The binder covers a patch of TagF, a type VI secretion system-associated protein from Enterobacterales, where a short helical stretch meets strands and loops, including the target's C-terminal tail. This surface mixes acidic and other polar side chains with hydrophobic ones.

Target sequence: MSLFDTLGWYGKLPSTGDFLQRRLPDALVHHWAHWFHMGLVNWQKAESQDDPQRQFRKAPVWNFVIPATLGNQFVQMGCLLPASDRVGRQYPICALRLFSPESWNNQQLAVAGEWYQSVGKTLFNGVRNGYSAEQLDRALLALPPLPPPGDGIHTDILDVIGYKDVCTLNWQQAADCFSPLQYASFWWTNQTDGYPLYTHVHSGNFTAQLFATLFNPTDVGQSGRGGLYPRMFD

The starting design is a 74-residue minibinder that faces the patch with its second and third helices.

Starting sequence: SEEEEGRKLVEELKELLDEAEELFKKKGKEDLPEYALVRNIRVKVEEDEKKPEKSIARFKRQIKLLKKIIKEVQ

The two are predicted to dock like this:
């Protein structure tokens, strides 16, 4: 079984005191861990930490697609959300698949809506219900596989007629714009946790500001001009 | 023909892409995520123009997006 055919994951769960990783290369995990650390340090320095509405644990589940230029030579598709360890220390968890940029097909994004929903929902339920690492891993491995990409013609027809389903949202604009060898990563809320659709495009390497945007999405996401793009991706 | 329609849309896309990139350069805003979108769209169009009849709906969506980006940057 190829390392690229199954979900890997990294982060913390409330059931354990240690960092958890499954089926991800160490270099990729170190990249994610570095960004989480940088983001959490910046998070803890913000004075608005005393704001009762600014709560890490209430951040939405985010879907993402990350180009190969920003993460260890591979395109990454997956989900990211807040979690904690056994003693309540805040730390995120992510689950993702890896794709070689040489075999990447943008139509993968156009058919991935149900897959993103199931991955994000499984992660959210795993954190919320206190799954062990083994319980979460089994739940992720039991998910239906990501469908193969199509030739693009069928998906284009559905987008032309304006079909939209919140529970099965395929972010077609990501499929129109994503490039595995350029430097933009695309983020949008999973919505199975009840959060409304927010979208975000990030340019370049991951920063503490990206982390803050994802874990404290505010009215900026509704307007679309301050780094979130709902108005540009109608 | 669909091939002719696709090629016309590609010509329009390339004109909009050139206009957008010049505008971002003139305003010194190449660090914005909107510029990254413009660059990504160019790469995608260059790939899709080899069989333009297969991407007509995508080209139309990309034209709409580029026009919005240009309007917002001005």
């Amino acid at each position: 079984m190829s390392l690229f055919d199954t979900l890997g994951w990294y982060g913390k769960l409330p059931s354990t005191g240690d960092f958890l990783q499954r089926r991800l290369p160490d270099a990729l995990v170190h990249h994610w861990a570095h960004w989480f650390h940088m983001g959490l340090v910046n998070w803890q320095k913000a004075e608005s930490q005393d704001d009762p509405q600014r709560q890490f644990r209430k951040a939405p589940v985010w879907n993402f697609v990350i180009p190969a230029t920003l993460g260890n030579q591979f395109v990454q598709m997956g989900c990211l959300l807040p979690a904690s360890d056994r003693v309540g220390r805040q730390y995120p968890i992510c689950a993702l698949r890896l794709f070689s940029p040489e075999s990447w097909n943008n139509q993968q994004l156009a058919v991935a809506g149900e897959w993103y929903q199931s991955v994000g929902k499984t992660l959210f339920n795993g954190v919320r219900n206190g799954y062990s690492a083994e319980q979460l891993d089994r739940a992720l491995l039991a998910l239906p596989p990501l469908p193969p990409p199509g030739d693009g013609i069928h998906t284009d027809i559905l987008d032309v007629i304006g079909y939209k389903d919140v529970c099965t949202l395929n972010w077609q604009q990501a499929a129109d714009c994503f490039s595995p060898l350029q430097y933009a990563s695309f983020w949008w809320t999973n919505q199975t946790d009840g959060y409304p659709l927010y979208t975000h495009v990030h340019s370049g390497n991951f920063t503490a500001q990206l982390f803050a945007t994802l874990f404290n999405p505010t009215d900026v996401g509704q307007s679309g001009r301050g780094g979130l793009y709902p108005r540009m991706f109608d | 023909s669909e091939e002719e329609e696709g090629r016309k849309l590609v010509e329009e896309l390339k004109e909009l892409l050139d206009e957008a990139e010049e505008l971002f350069k003139k305003k010194g805003k190449e660090d914005l995520p909107e510029y990254a979108l413009v660059r990504n769209i160019r790469v995608k169009v260059e790939e899709d123009e080899k069989k333009p009849e297969k991407s007509i709906a995508r080209f139309k969506r990309q034209i709409k997006l580029l026009k919005k980006i240009i309007k917002e940057v001005q």

Every structure and every effect on binding described here comes from a computer prediction, not a measurement. Each mutant is built on and compared with the baseline, the best design so far. Swaps come in groups, so an outcome belongs to the whole group. TagF residues are marked as the target's, and all others are the binder's.

Is the interaction with the target likely to be reinforced by R58K, R61K and L65M?

Result: No, it is likely to be badly undermined. In the baseline's helix 3, R58 forms salt bridges with target D156 and D176, R61 does so with target D159 and D176, and L65 rests against target M232. Lysine keeps the charge but lacks arginine's broad hydrogen-bonding head, which may matter among these aspartates. The mutant cannot be placed reliably on the target and is dropped.

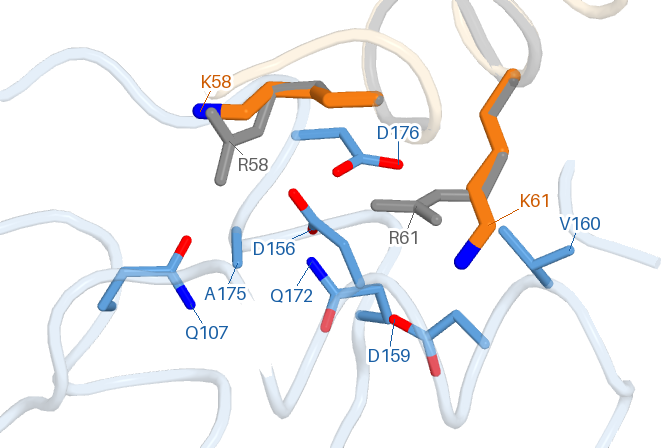
R58K and R61K are overlaid on the earlier pose near target D156, D159 and D176, with old side chains gray, new ones orange and target residues blue. Dashes in these pictures mark polar contacts in a single prediction; some don't hold up in repeat predictions, and the text doesn't count them.

Do E34R, A57Y and I69Y improve complementarity at the interface?

Result: No, predicted binding worsens sharply. E34 in helix 2 lies against target Y229 and M232, while in helix 3, I69 meets target M232 and A57 grazes target V160. A reversed charge and bulky rings may fit poorly here, but no dependable binding mode emerges to show it.

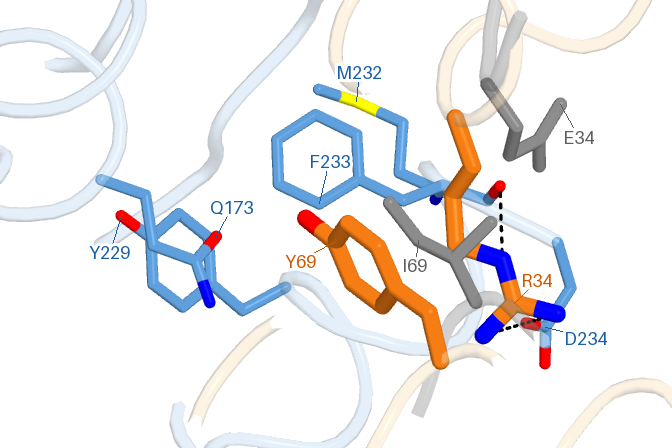
E34R and I69Y are shown with target Y229, M232 and F233.

What's the verdict on K44A with I69V?

Result: Unfavourable, with much weaker binding expected. Both swaps shorten side chains that touch TagF, K44 at target N106 and I69 at target M232. Lost packing is a possible cause, though the mutant's position is uncertain.

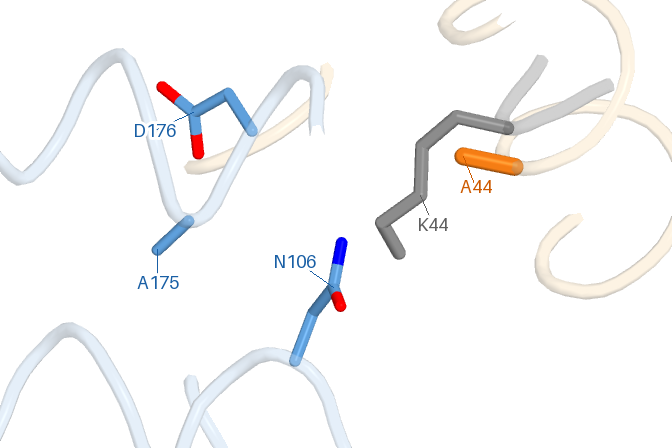
K44A is shown beside target N106, A175 and D176.

Is the combination of E34D, K54R and R58E affinity-enhancing, affinity-reducing or affinity-neutral?

Result: Strongly affinity-reducing, by prediction. E34D shortens a side chain next to the target's tail, and K54R keeps a positive charge at the fringe of target D156. R58E puts an acid where arginine pairs with target D156 and D176. Repulsion is plausible, although there is no trustworthy complex to inspect.

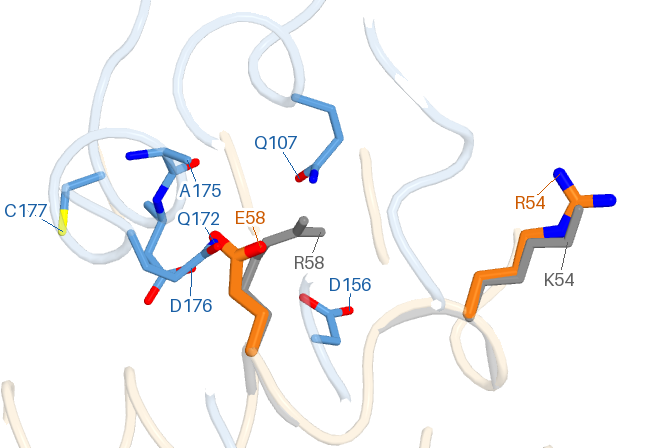
R58E and K54R are overlaid on the earlier pose near target D156 and D176.

True or false: would N40S with L65Y boost the binder's affinity?

Result: True, predicted affinity rises greatly, and this mutant becomes the baseline. In helix 2, N40 hydrogen-bonds to the backbone of target C177. The smaller S40 bonds to target Q182 instead and nestles against target C177 and F186. In helix 3, L65's contact with target M232 gives way to a tyrosine lying along target Q173, D176 and C177, hydrogen-bonded to the aspartate. A ring with a polar tip seems suited to this partly polar stretch. The binder also shifts, bringing P33 to target H200, K44 to target C177 and E47 into a hydrogen bond with target S179.

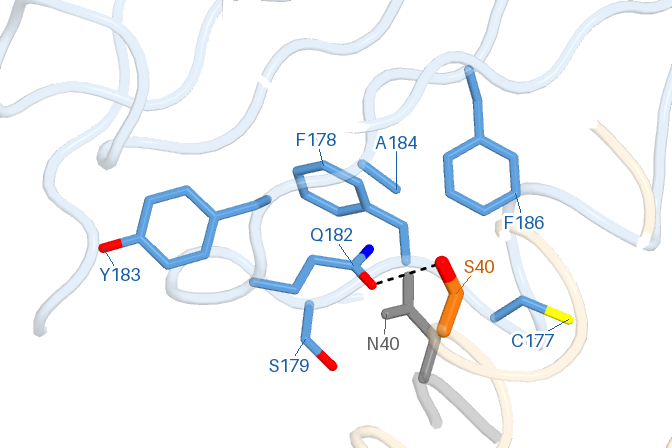
N40S is shown among target C177, Q182 and F186.

Are K44H, R58Y and K68E likely to reinforce the interaction?

Result: No, they probably undermine it severely. In the baseline, K44 touches target N106 and C177, R58 pairs with target D176, and K68 skims target P230. Each swap removes positive charge, which may be costly near an acidic surface, but the new contacts cannot be established.

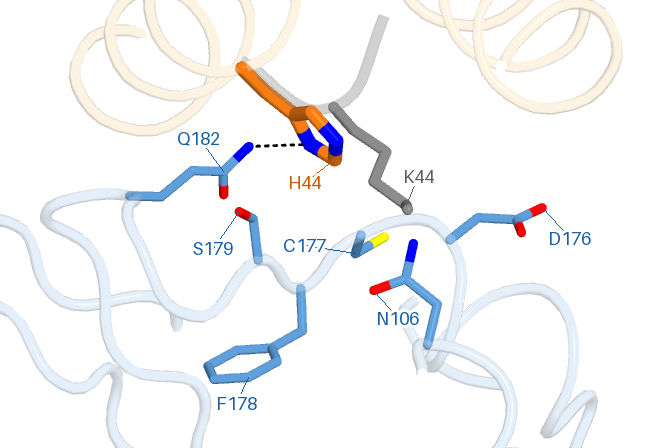
K44H is shown near target N106 and C177.

Do E34Y and E47K make the interface more complementary?

Result: No, modelled binding is far worse. E34 now leans on target L228, and E47 hydrogen-bonds to target S179. Lysine's side chain cannot accept a hydrogen bond as glutamate's does, which could contribute. With no reliable placement, neither swap can be singled out.

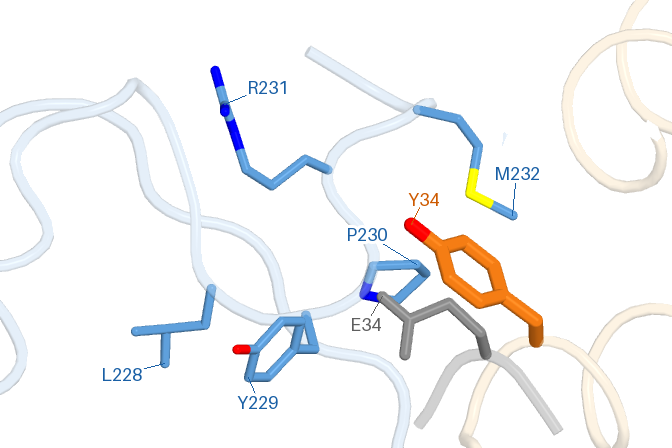
E34Y is shown beside target L228, Y229 and P230.

What's the verdict on R61K, K68Y and E72V?

Result: Unfavourable, with far weaker predicted binding. R61 lies against target Q172 and forms a salt bridge with target D176, whereas K68 and E72 only brush the target's tail. The mutant finds no convincing position. Both mutants carrying R61K have fared badly, hinting at a preference for arginine without proving it.

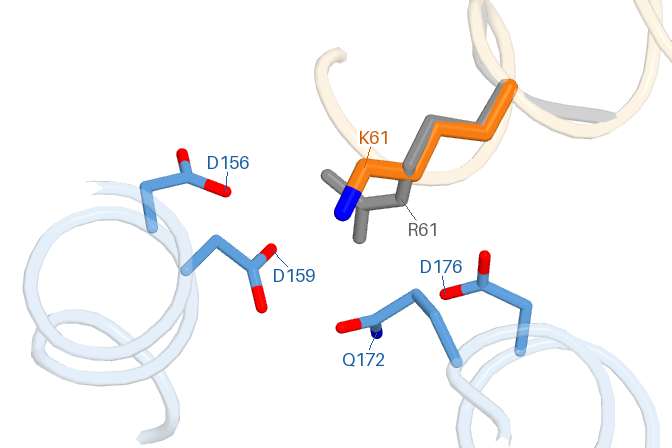
R61K is overlaid on the earlier pose near target Q172 and D176.

Does L37F with E47M count as affinity-enhancing, reducing or neutral?

Result: Affinity-reducing, by a wide computed margin. L37 sits among target Q173, C177, F186 and V201, where a rigid phenyl ring may be too large. Methionine at 47 gives up the carboxylate available to target S179. Both explanations are tentative because the bound arrangement is unresolved.

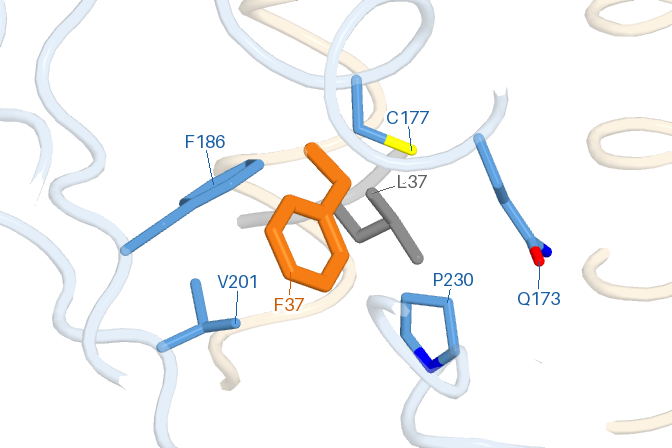
L37F is shown among target Q173, C177, F186 and V201.

True or false: would S40N with Q62H raise affinity?

Result: False, expected affinity falls steeply. N40 regains its hydrogen bond to the backbone of target C177 but loses serine's bond to target Q182 and contact with target F186. H62 touches target D176 without the backbone hydrogen bond that Q62 makes. The binder shifts, and P33, E34 and L37 each lose packing, suggesting that helix 2 is less well seated.

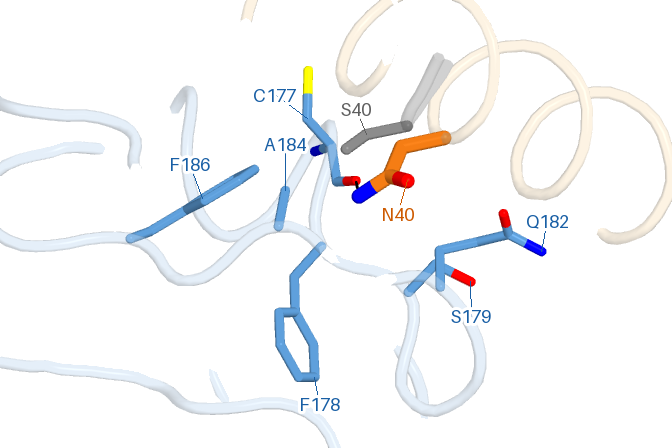
S40N is shown with target C177, Q182 and F186.

Is the interaction likely to be strengthened by D31T, A36L and E72R?

Result: No, it is likely to be much weakened. Loop position 31 makes no lasting contact either way. L36 keeps alanine's contacts with target V201 and S203 and adds target A184. R72 reaches target R231 and M232, hydrogen-bonding to the former's backbone. However, the binder moves, separating P33 from target H200, E34 from target L228 and V43 from target Q182. These losses may outweigh the local gains.

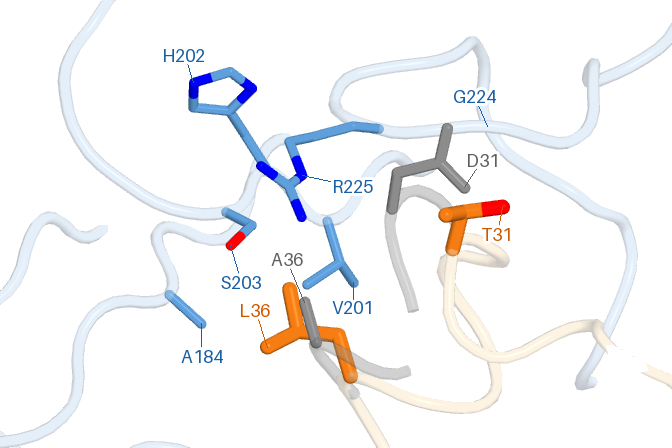
A36L and D31T are shown with target A184, V201 and S203.

Is complementarity improved by K29M, L32D and S40N?

Result: No, predicted binding deteriorates greatly. K29 and L32 sit in a loop with no stable hold on TagF, while S40 bonds to target Q182. Losing serine is the likeliest suspect, as S40N also featured in an earlier setback, but this complex is too uncertain to confirm that.

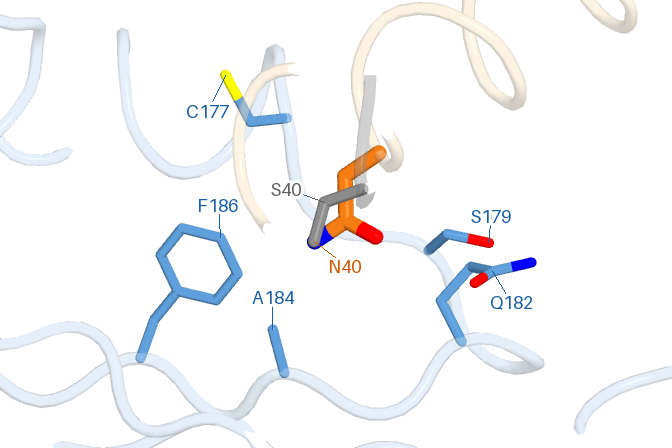
S40N is shown near target S179, Q182 and F186.

What's the verdict on L32W with R58N?

Result: Unfavourable, with much weaker modelled binding. W32 reaches from the loop to target R225. N58 still touches target D176, but a neutral amide cannot keep the salt bridge. As the binder shifts, L37 gains target M232, while S40 loses its bond to target Q182, E34 leaves target L228 and K44 leaves target C177. The added packing apparently fails to compensate.

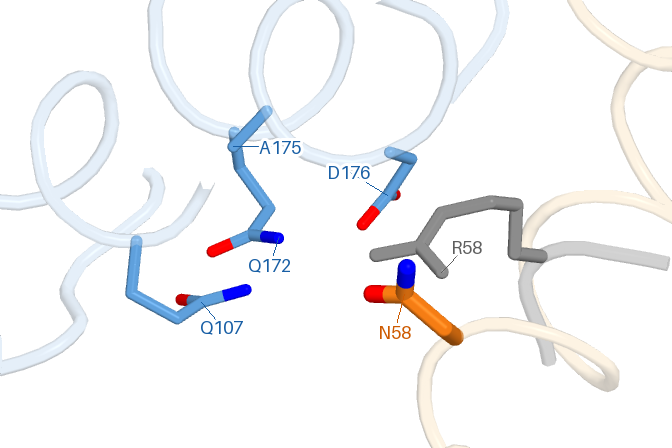
R58N is shown beside target A175 and D176.

Taken together, are E34Y, K44V and K68R affinity-enhancing, reducing or neutral?

Result: Affinity-enhancing in the prediction, so all three join the baseline. Y34 lies against target Y229 and P230, replacing glutamate's contact with target L228. V44 gives up target N106 and fits against target C177, F178 and S179, where a compact hydrophobic group seems apt. R68 turns a glancing approach to target P230 into a salt bridge with target D234. Elsewhere, S40 adds packing with target Q182, and R58 with target N106. E34Y fared badly alongside E47K, so one losing combination need not rule out a swap.

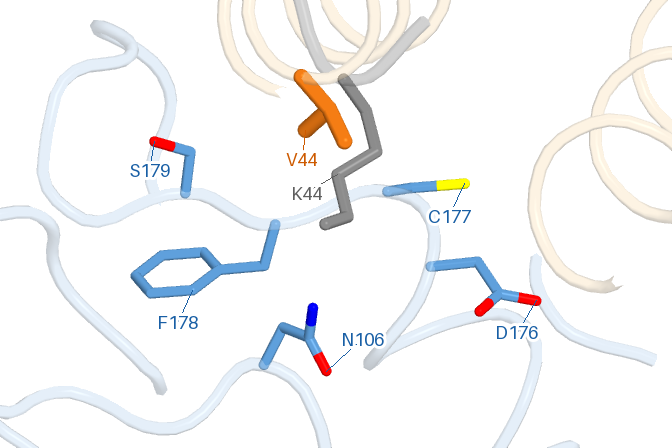
K44V is shown with target N106, C177, F178 and S179.

True or false: would S40Y with V44K increase affinity?

Result: False, computed affinity drops a long way. S40Y puts a large ring where serine fits against target Q182 and F186, and V44K restores a long, charged chain beside target F178. Crowding at 40 is a reasonable guess, since earlier baselines tolerate K44, but no credible bound structure supports it.

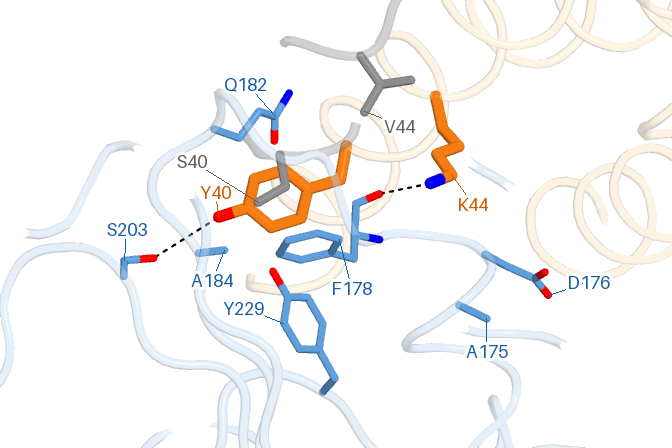
S40Y and V44K are shown with target F178, Q182 and A184.

Are P33Q and E47V likely to reinforce the interaction?

Result: No, they likely undermine it. P33 in helix 2 touches target V201. Glutamine keeps that contact, adds target H200 and P230, and hydrogen-bonds to target H200 and the backbone of target V201. V43 also gains target S179. V47, however, loses glutamate's bond to target S179 and scarcely reaches target L181. That loss, or the loss of proline's rigidity, may outweigh the additions.

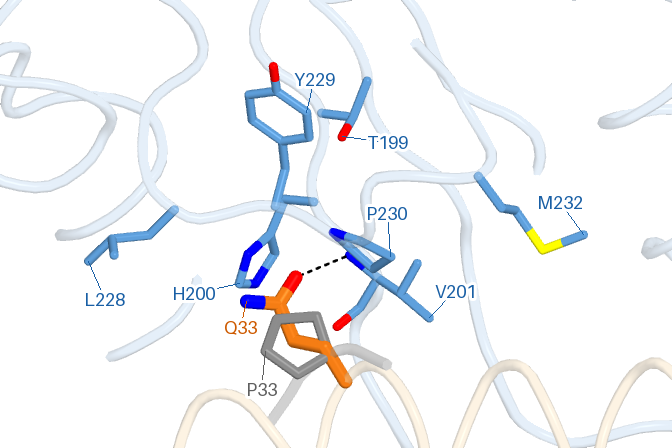
P33Q is shown near target H200, V201 and P230.

Do L32W, Y34I and A36H improve the fit to the target?

Result: No, predicted binding worsens. The binder shifts, W32 again meets target R225, and H36 touches target S203 just as alanine does. I34 loses tyrosine's packing with target Y229 and P230 and only grazes target G224, R225 and G227, which may explain the decline.

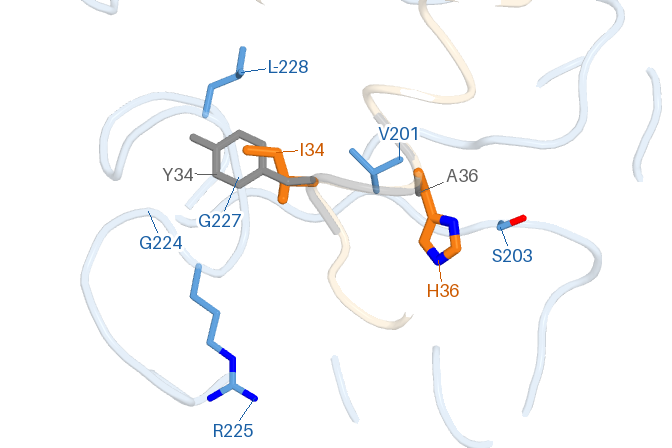
Y34I and A36H are shown near target S203, G224, R225 and G227, with the old binder overlaid on the new pose.

The best design overall carries E34Y, N40S, K44V, L65Y and K68R, and is predicted to bind far better than the start.

Final sequence: SEEEEGRKLVEELKELLDEAEELFKKKGKEDLPYYALVRSIRVVVEEDEKKPEKSIARFKRQIKYLKRIIKEVQ

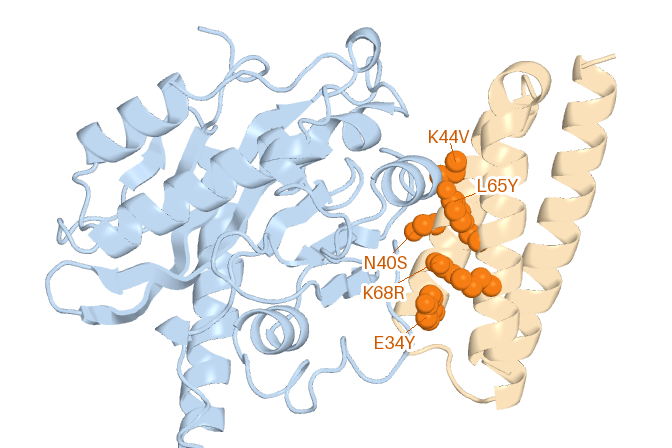
The whole final complex shows the target in pale blue and the binder in pale orange, with side chains changed from the start as orange spheres.

What does this target want from a binder?

Along helix 2, the predictions favour mostly compact side chains: L37 against target C177, F186, M232 and F233, I41 and V44 around target C177, and P33 and A36 beside target V201 and S203. A small hydrogen-bonding residue at 40 and glutamate at 47 engage target Q182 and S179, while an aromatic ring at 34 covers target Y229 and P230.

Along helix 3, they favour surrounding target D176 with arginines at 58 and 61, glutamine at 62 and tyrosine at 65, with another arginine at 68 for target D234. They disfavour combinations that replace R58, R61 or E47, or that enlarge positions 36, 37 or 40, although no swap was tested alone. Extra contacts at the rim bring no predicted benefit in the mutants that also give up established packing or polar bonds.